The starting design is a 91-residue helical minibinder that lays its first two helices against a bacterial YCII-related domain-containing protein.

Target sequence: MVPEKQLFIVVRRYGPPYDAERALEAQSEWEAHRVFMNALEAEGIVRLGGPLEGAGEVLLVFRAAEAEEIEQWLANDPWTRSGILSTTRIVPWNLRIGKIA

Starting design: NPKEEFRESLRAAKVIQIIAAVALAKSAKTVEEADRKKKESLEQLDSRFKFLERKTGGDEELLEELEEAYEEVKEEIEEEFEKRRKELEEQ

Folding the sequences together gives this model.
Amino acid sequence: MVPEKQLFIVVRRYGPPYDAERALEAQSEWEAHRVFMNALEAEGIVRLGGPLEGAGEVLLVFRAAEAEEIEQWLANDPWTRSGILSTTRIVPWNLRIGKIA
Amino acid sequence: NPKEEFRESLRAAKVIQIIAAVALAKSAKTVEEADRKKKESLEQLDSRFKFLERKTGGDEELLEELEEAYEEVKEEIEEEFEKRRKELEEQ
Repeated sequence: MVPEKQLFIVVRRYGPPYDAERALEAQSEWEAHRVFMNALEAEGIVRLGGPLEGAGEVLLVFRAAEAEEIEQWLANDPWTRSGILSTTRIVPWNLRIGKIA
Repeated sequence: NPKEEFRESLRAAKVIQIIAAVALAKSAKTVEEADRKKKESLEQLDSRFKFLERKTGGDEELLEELEEAYEEVKEEIEEEFEKRRKELEEQ
């Protein structure tokens, strides 16, 4: 049986194919990546997301039953396949202050 | 309600796999690239649905629903890539 869904903090790091000299929107396969991530948000799988300034990292908040489910979703991201992003942390997150709609 | 949670996950998987495949098809600029991306999309579909199969716990009703969804999504992915392939061949 599937555990109840909960929140996870997911951290991803830009890898060698990421071109730091170019805007995010100019990276290889940006449109395919954008459409994929927006679809995850529209389906309620990703609740929040965005780059962490100055860190070369992206923070995502996922709603999932377990970390393997998150890895499965992210495996479909063109930027995972290309190596532009790779996941460094997936940690259950107990939200005590604030709300996610 | 474990069955409803499975069905919610199945619905999301159907939507996401199609959206991802459409985006990959649109990104292909040659017939060879479209064929390769089609293979990648179908491999991801198989992997996702194998993961979901484990979540059915062997329930026959859920397995039937999963199989029906798999065939539906696979057909849509194949259609999207065939459409893109024809567009590229006409250039």

On helix 1, binder I16 sits among target F36, A39, L40, E43 and W73, with A12, V15, I19, A23 and L24 making further contacts along the helix. On helix 2, binder Q44, R48 and F51 follow the target surface from R81 to E68, while binder K37, E40 and R54 form salt bridges with target E29, R81 and E68, respectively. All structures and binding effects here are computed rather than measured, and may be mistaken. Each step mutates the best design so far, called the reference.

Step 1 introduces Q17→T and R54→H, and predicted affinity for the target worsens sharply. In the reference, binder Q17 only grazes target N76, while R54 pairs with target E68. A shorter, mostly neutral histidine would struggle to keep that salt bridge, but the mutant cannot be placed reliably on the target, so its contacts are unknown. Neither mutation is kept.

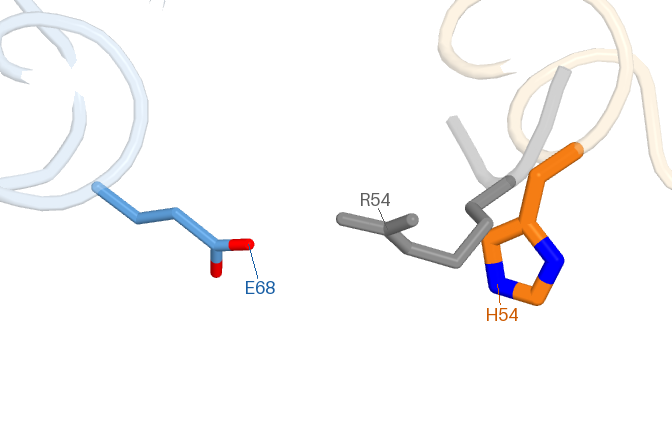
R54→H beside target E68, with the old side chain in gray, the new one in orange and the target in blue. Only one of the repeated predictions is pictured each time, with dashes for its possible hydrogen bonds; the text goes by what most predictions agree on, which may be fewer bonds.

Carrying Q17→L and Q44→L, the modelled complex in step 2 appears less stable than the reference. Binder position 17 still only brushes target N76. On helix 2, L44 contacts target A75 and N76 where glutamine contacted N76 and R81, and binder R48 loses its hydrogen bond to the backbone of target Q72. Removing two amides may suit this partly polar surface poorly, and the pair is dropped.

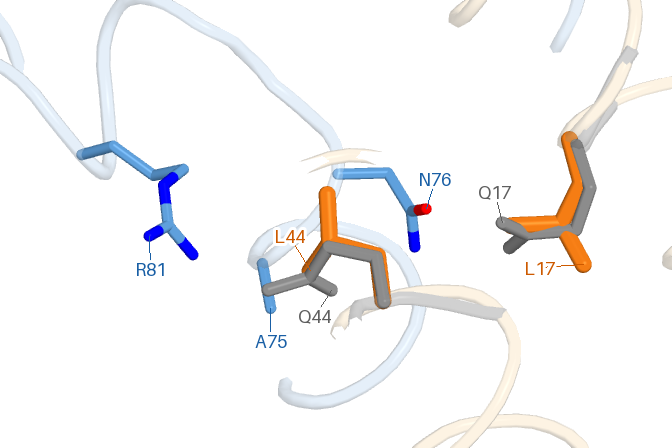
Q44→L and Q17→L with target A75, N76 and R81.

For the binder carrying S9→D and F51→S in step 3, predicted association is on par with the reference. Binder D9 turns a faint contact with target K5 into a salt bridge, though it lies near the like charge of target E69. S51 gives up the ring's packing against target E68, E69 and Q72 for a hydrogen bond to Q72, and contacts shift along helix 1. Gains and losses may cancel, and the reference stands.

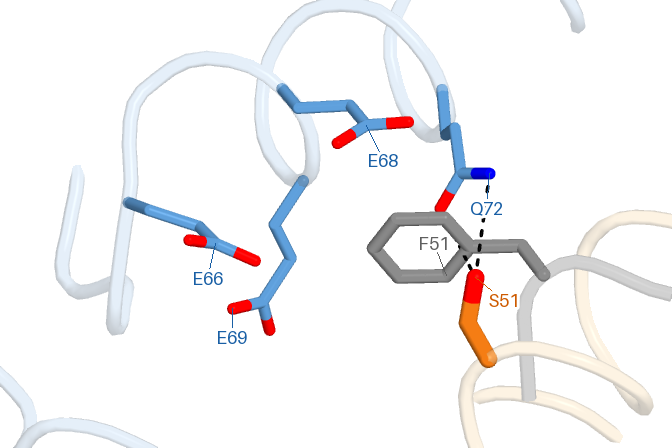
F51→S with target E66, E68, E69 and Q72.

With E8→K applied in step 4, binding is expected to be maintained. Neither side chain at this helix 1 position engages the target consistently, which probably explains why reversing the charge matters so little. A salt bridge appears between binder E43 and target R81 without evident benefit, and the mutation is not retained.

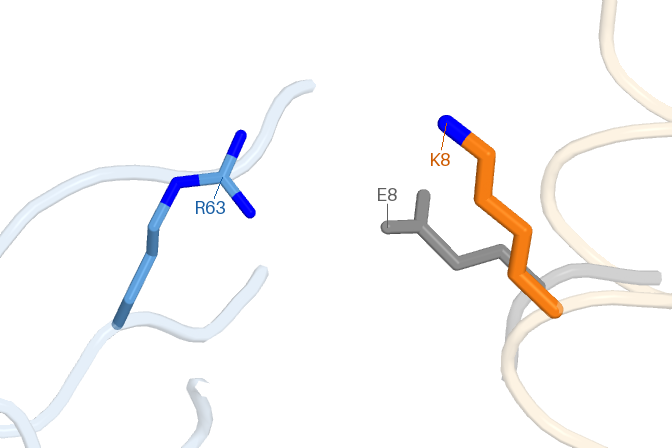
E8→K with target R63.

Step 5 introduces I19→A and F51→V, and predicted affinity falls steeply. In the reference, binder I19 rests against target A39, and F51 covers target E68, E69 and Q72. Shrinking both removes nonpolar surface from both helices, and no dependable bound structure emerges. Because serine at 51 is tolerated alongside D9, loss of the ring need not be the cause by itself. Both mutations are discarded.

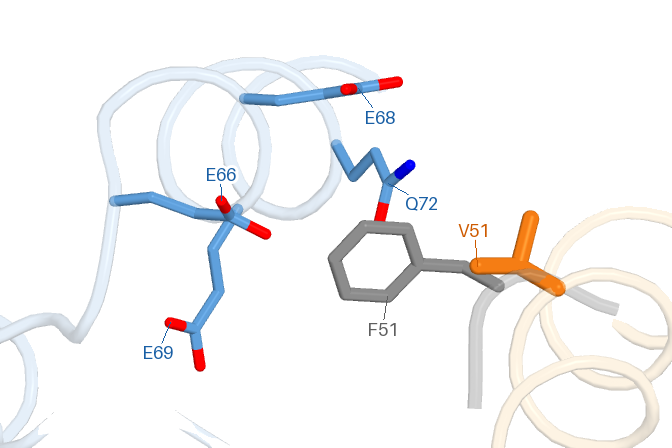
F51→V with target E66, E68, E69 and Q72.

Carrying V15→R, the modelled complex in step 6 appears more stable than the reference. Valine merely leans against target E43, whereas arginine forms a salt bridge with it, a plausible source of the gain. Binder A12 also meets target E43, and target R81 switches its salt bridge from binder E40 to binder E43. This design becomes the reference.

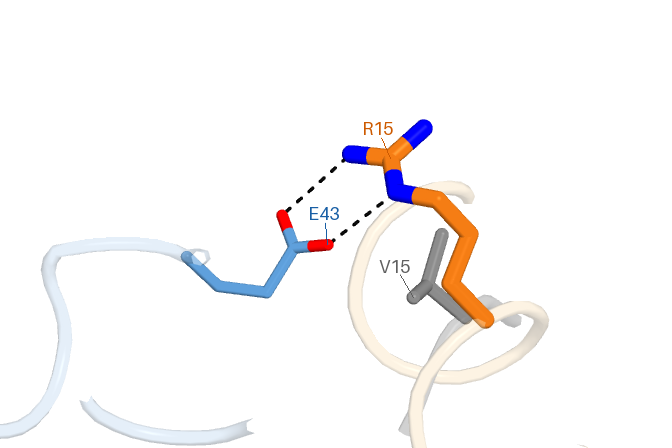
V15→R with target E43.

For the binder carrying S27→G and R48→H in step 7, predicted association is strongly favored over the reference. Binder position 27 loses only a marginal contact with target E29. Like the arginine, H48 lies against target Q72 and W73, now with a backbone hydrogen bond to Q72. Binder A12 and A13 settle against target W73, and I16 reaches target N76. A more compact residue at 48 may let helix 1 seat better, although the glycine's share cannot be separated. Both mutations are carried forward.

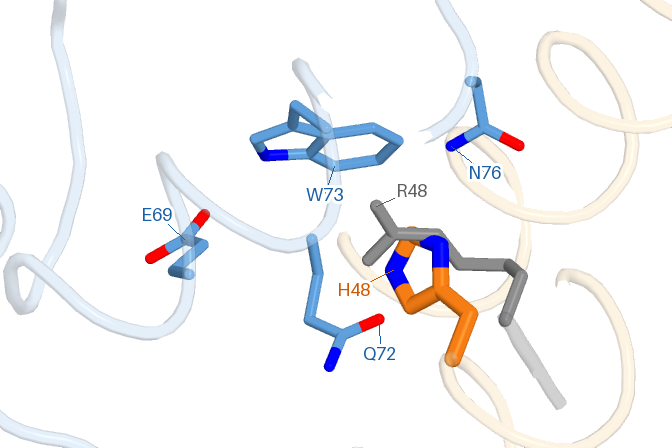
R48→H with target E69, Q72, W73 and N76.

With Q44→F applied in step 8, binding is expected to be reduced. In the current reference, binder Q44 hydrogen-bonds to both the backbone and side chain of target Q72. Phenylalanine contacts target A75, N76 and R81 but cannot make those bonds, and the bond from binder H48 to Q72 also disappears. Polar pairing seems to matter more than bulk here, and glutamine stays.

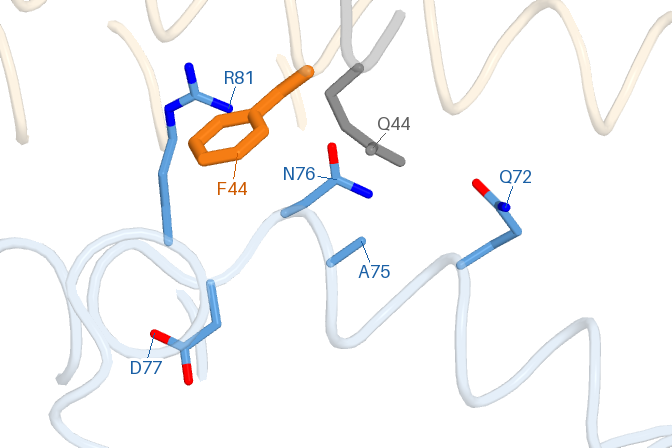
Q44→F with target Q72, A75, N76, D77 and R81.

Step 9 introduces E5→L and R15→K, and predicted affinity is essentially unchanged. Binder L5 rests against target V2, which glutamate only skimmed, and K15 preserves the salt bridge with target E43, suggesting that either cation can serve. Binder S9 gains a hydrogen bond to target K5, while I16 loses contact with target N76. The pair is not adopted.

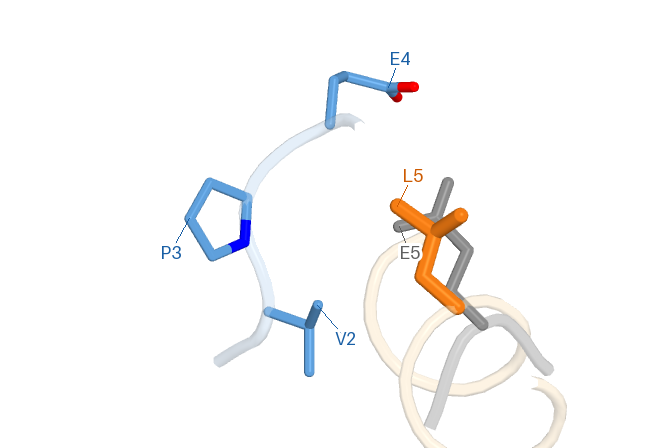
E5→L with target V2, P3 and E4.

Carrying E5→V and H48→M, the modelled complex in step 10 appears more stable than the reference. Binder V5 contacts target V2 and K5, while M48 keeps the histidine's backbone hydrogen bond to target Q72 and its packing against Q72 and W73. Binder E8 also pairs with target R63, and S9 bonds to target K5. Flexible, nonpolar methionine may fit the tryptophan well, but the gain could come from either mutation. Both enter the reference.

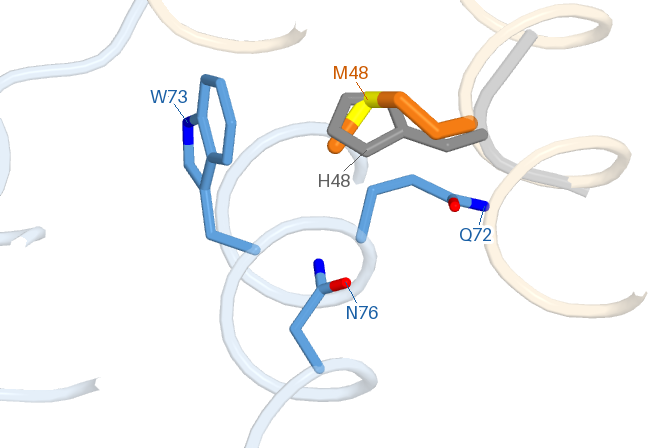
H48→M with target Q72, W73 and N76.

For the binder carrying A23→L in step 11, predicted association is comparable to the reference. Leucine adds target F36 to the alanine's contacts with target A32 and V35. However, binder L24 leaves target P78, Q44 leaves target N76, and K37 loses its salt bridge with target E29. These losses may offset the extra hydrophobic contact, and the reference is unchanged.

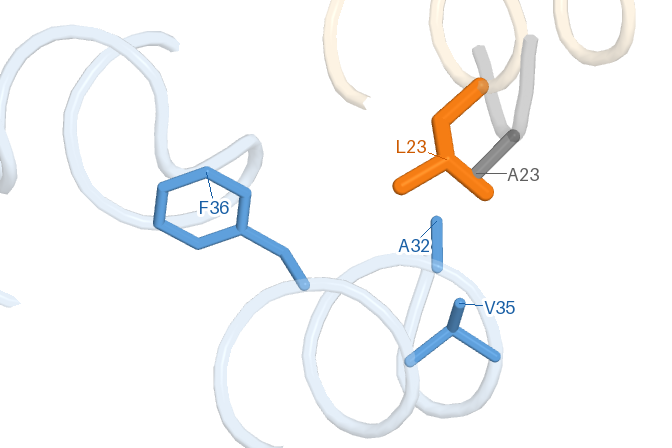
A23→L with target A32, V35 and F36.

With F51→L applied in step 12, binding is expected to be weaker. Leucine still meets target E68, E69 and Q72 but not E66, which the ring reaches in this reference, and binder M48 loses its hydrogen bond to Q72. Leucine may lose out by offering neither the ring's reach nor the hydrogen bond that serine makes in step 3. Phenylalanine is retained.

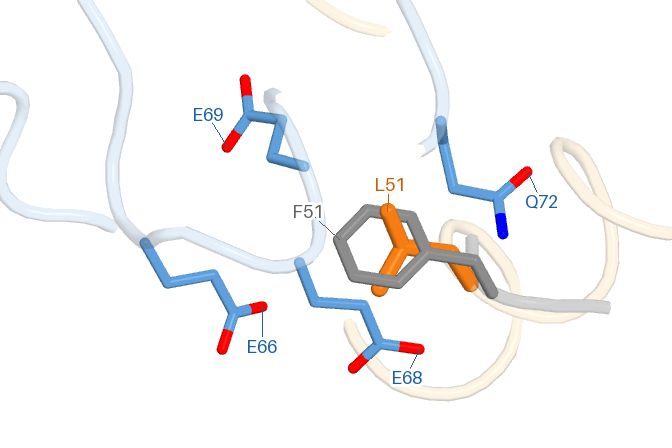
F51→L with target E66, E68, E69 and Q72.

Step 13 introduces A12→N, I16→N and Q44→M, and predicted affinity worsens greatly. Binder N12 adds target I45 to its contact with W73, but N16 keeps only W73, abandoning target F36, A39, L40 and E43. M44 lacks the glutamine's hydrogen bonds to target Q72, and the bond from binder M48 goes too. A polar residue in the hydrophobic patch and a nonpolar one beside Q72 could each contribute. All three are rejected.

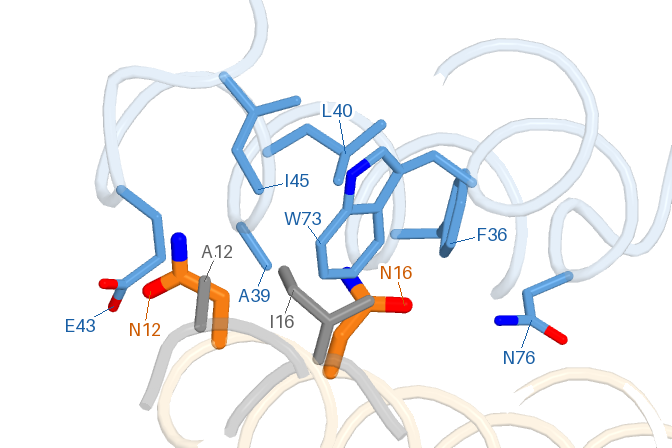
I16→N and A12→N with target F36, A39, L40, E43, I45, W73 and N76.

Carrying S9→E, A23→L and K55→Y, the modelled complex in step 14 appears more stable than the reference. Binder E9 replaces a hydrogen bond to target K5 with a salt bridge, despite nearby target E69, and L23 again reaches target F36. Y55 trades the lysine's salt bridge with target E66 for a hydrogen bond, contacts target P3 as well as V2, and bonds backbone to backbone with target M1. Binder R54 now pairs with E66, while the bridge from binder E8 to target R63 is lost. Since L23 alone makes little difference, the gain probably involves E9 or Y55. All three are carried forward.

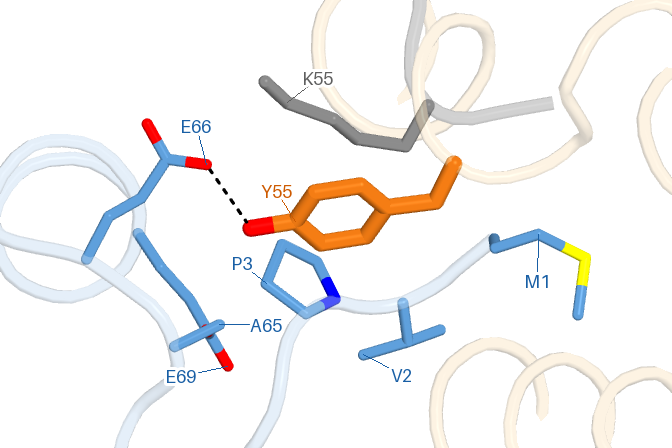
K55→Y with target M1, V2, P3, A65, E66 and E69.

For the binder carrying R15→K and I16→E in step 15, predicted association is strongly disfavored relative to the reference. Binder K15 keeps the salt bridge with target E43. E16 stays against target A39, L40 and W73, but loses F36 and brings a negative charge close to target E43. As lysine is tolerated in step 9, the likelier cause is a carboxylate in this hydrophobic patch. Neither mutation is kept.

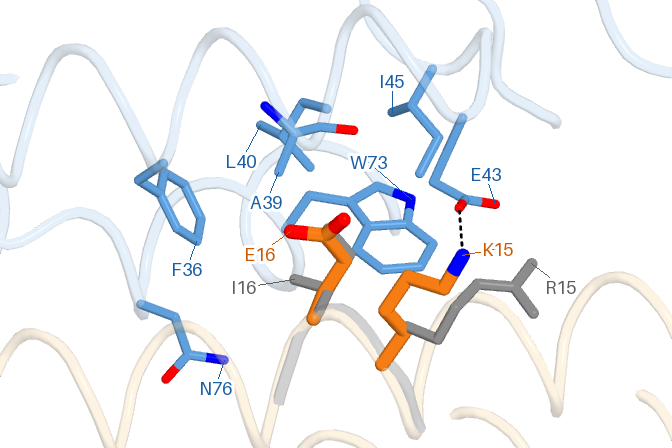
I16→E and R15→K with target F36, A39, L40, E43, I45, W73 and N76.

With A12→S applied in step 16, binding is expected to stay about the same. Binder A12 has only slight contact with target E43 and W73, and serine adds a hydrogen bond to E43. That bond may do little more than replace bonds to water, and alanine remains.

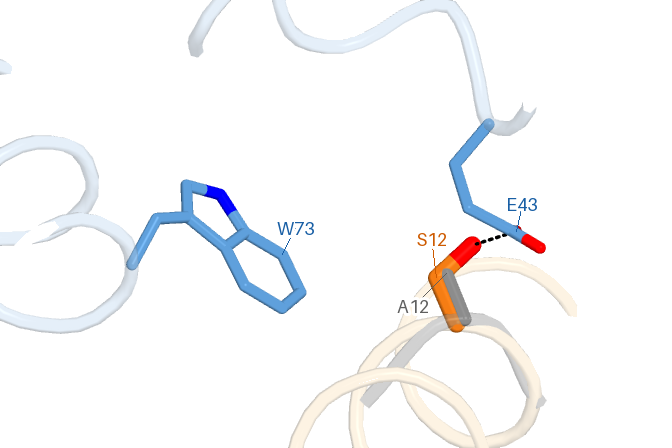
A12→S with target E43 and W73.

The best design overall is that of step 14, which has a confidently modelled interface and is predicted to bind far better than the start. It carries E5→V, S9→E, V15→R, A23→L, S27→G, R48→M and K55→Y.

Final design: NPKEVFREELRAAKRIQIIAAVLLAKGAKTVEEADRKKKESLEQLDSMFKFLERYTGGDEELLEELEEAYEEVKEEIEEEFEKRRKELEEQ

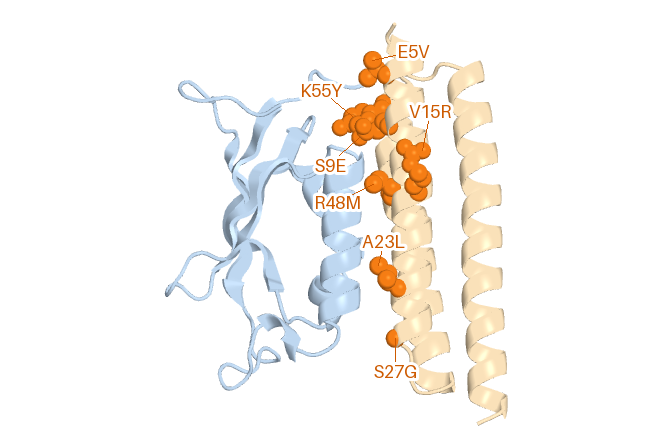
The final complex, with the target in pale blue, the binder in pale orange and side chains that differ from the start as orange spheres.

For this target, the predictions favor a nonpolar helix 1 face centered on binder I16, against target F36, A39, L40 and W73, with I19 and L24 alongside and either alanine or leucine at 23. Binder position 15 suits a cation that pairs with target E43. On helix 2, they favor glutamine at 44 to hydrogen-bond with target Q72, methionine or histidine at 48 against target W73, and phenylalanine at 51, with R54 facing target E66 and E68. Binder V5, E9 and Y55 engage the target's N-terminus, although their benefit, like that of G27 and the replacements at 48, is seen only in combinations.

The predictions argue against polar or acidic residues at binder position 16, nonpolar replacements at 44, and leucine at 51. The pairs Q17→T with R54→H and I19→A with F51→V are also best avoided, though neither loss can be assigned to one mutation. An added contact is no assurance of better predicted binding, particularly when existing bonds are lost in making it.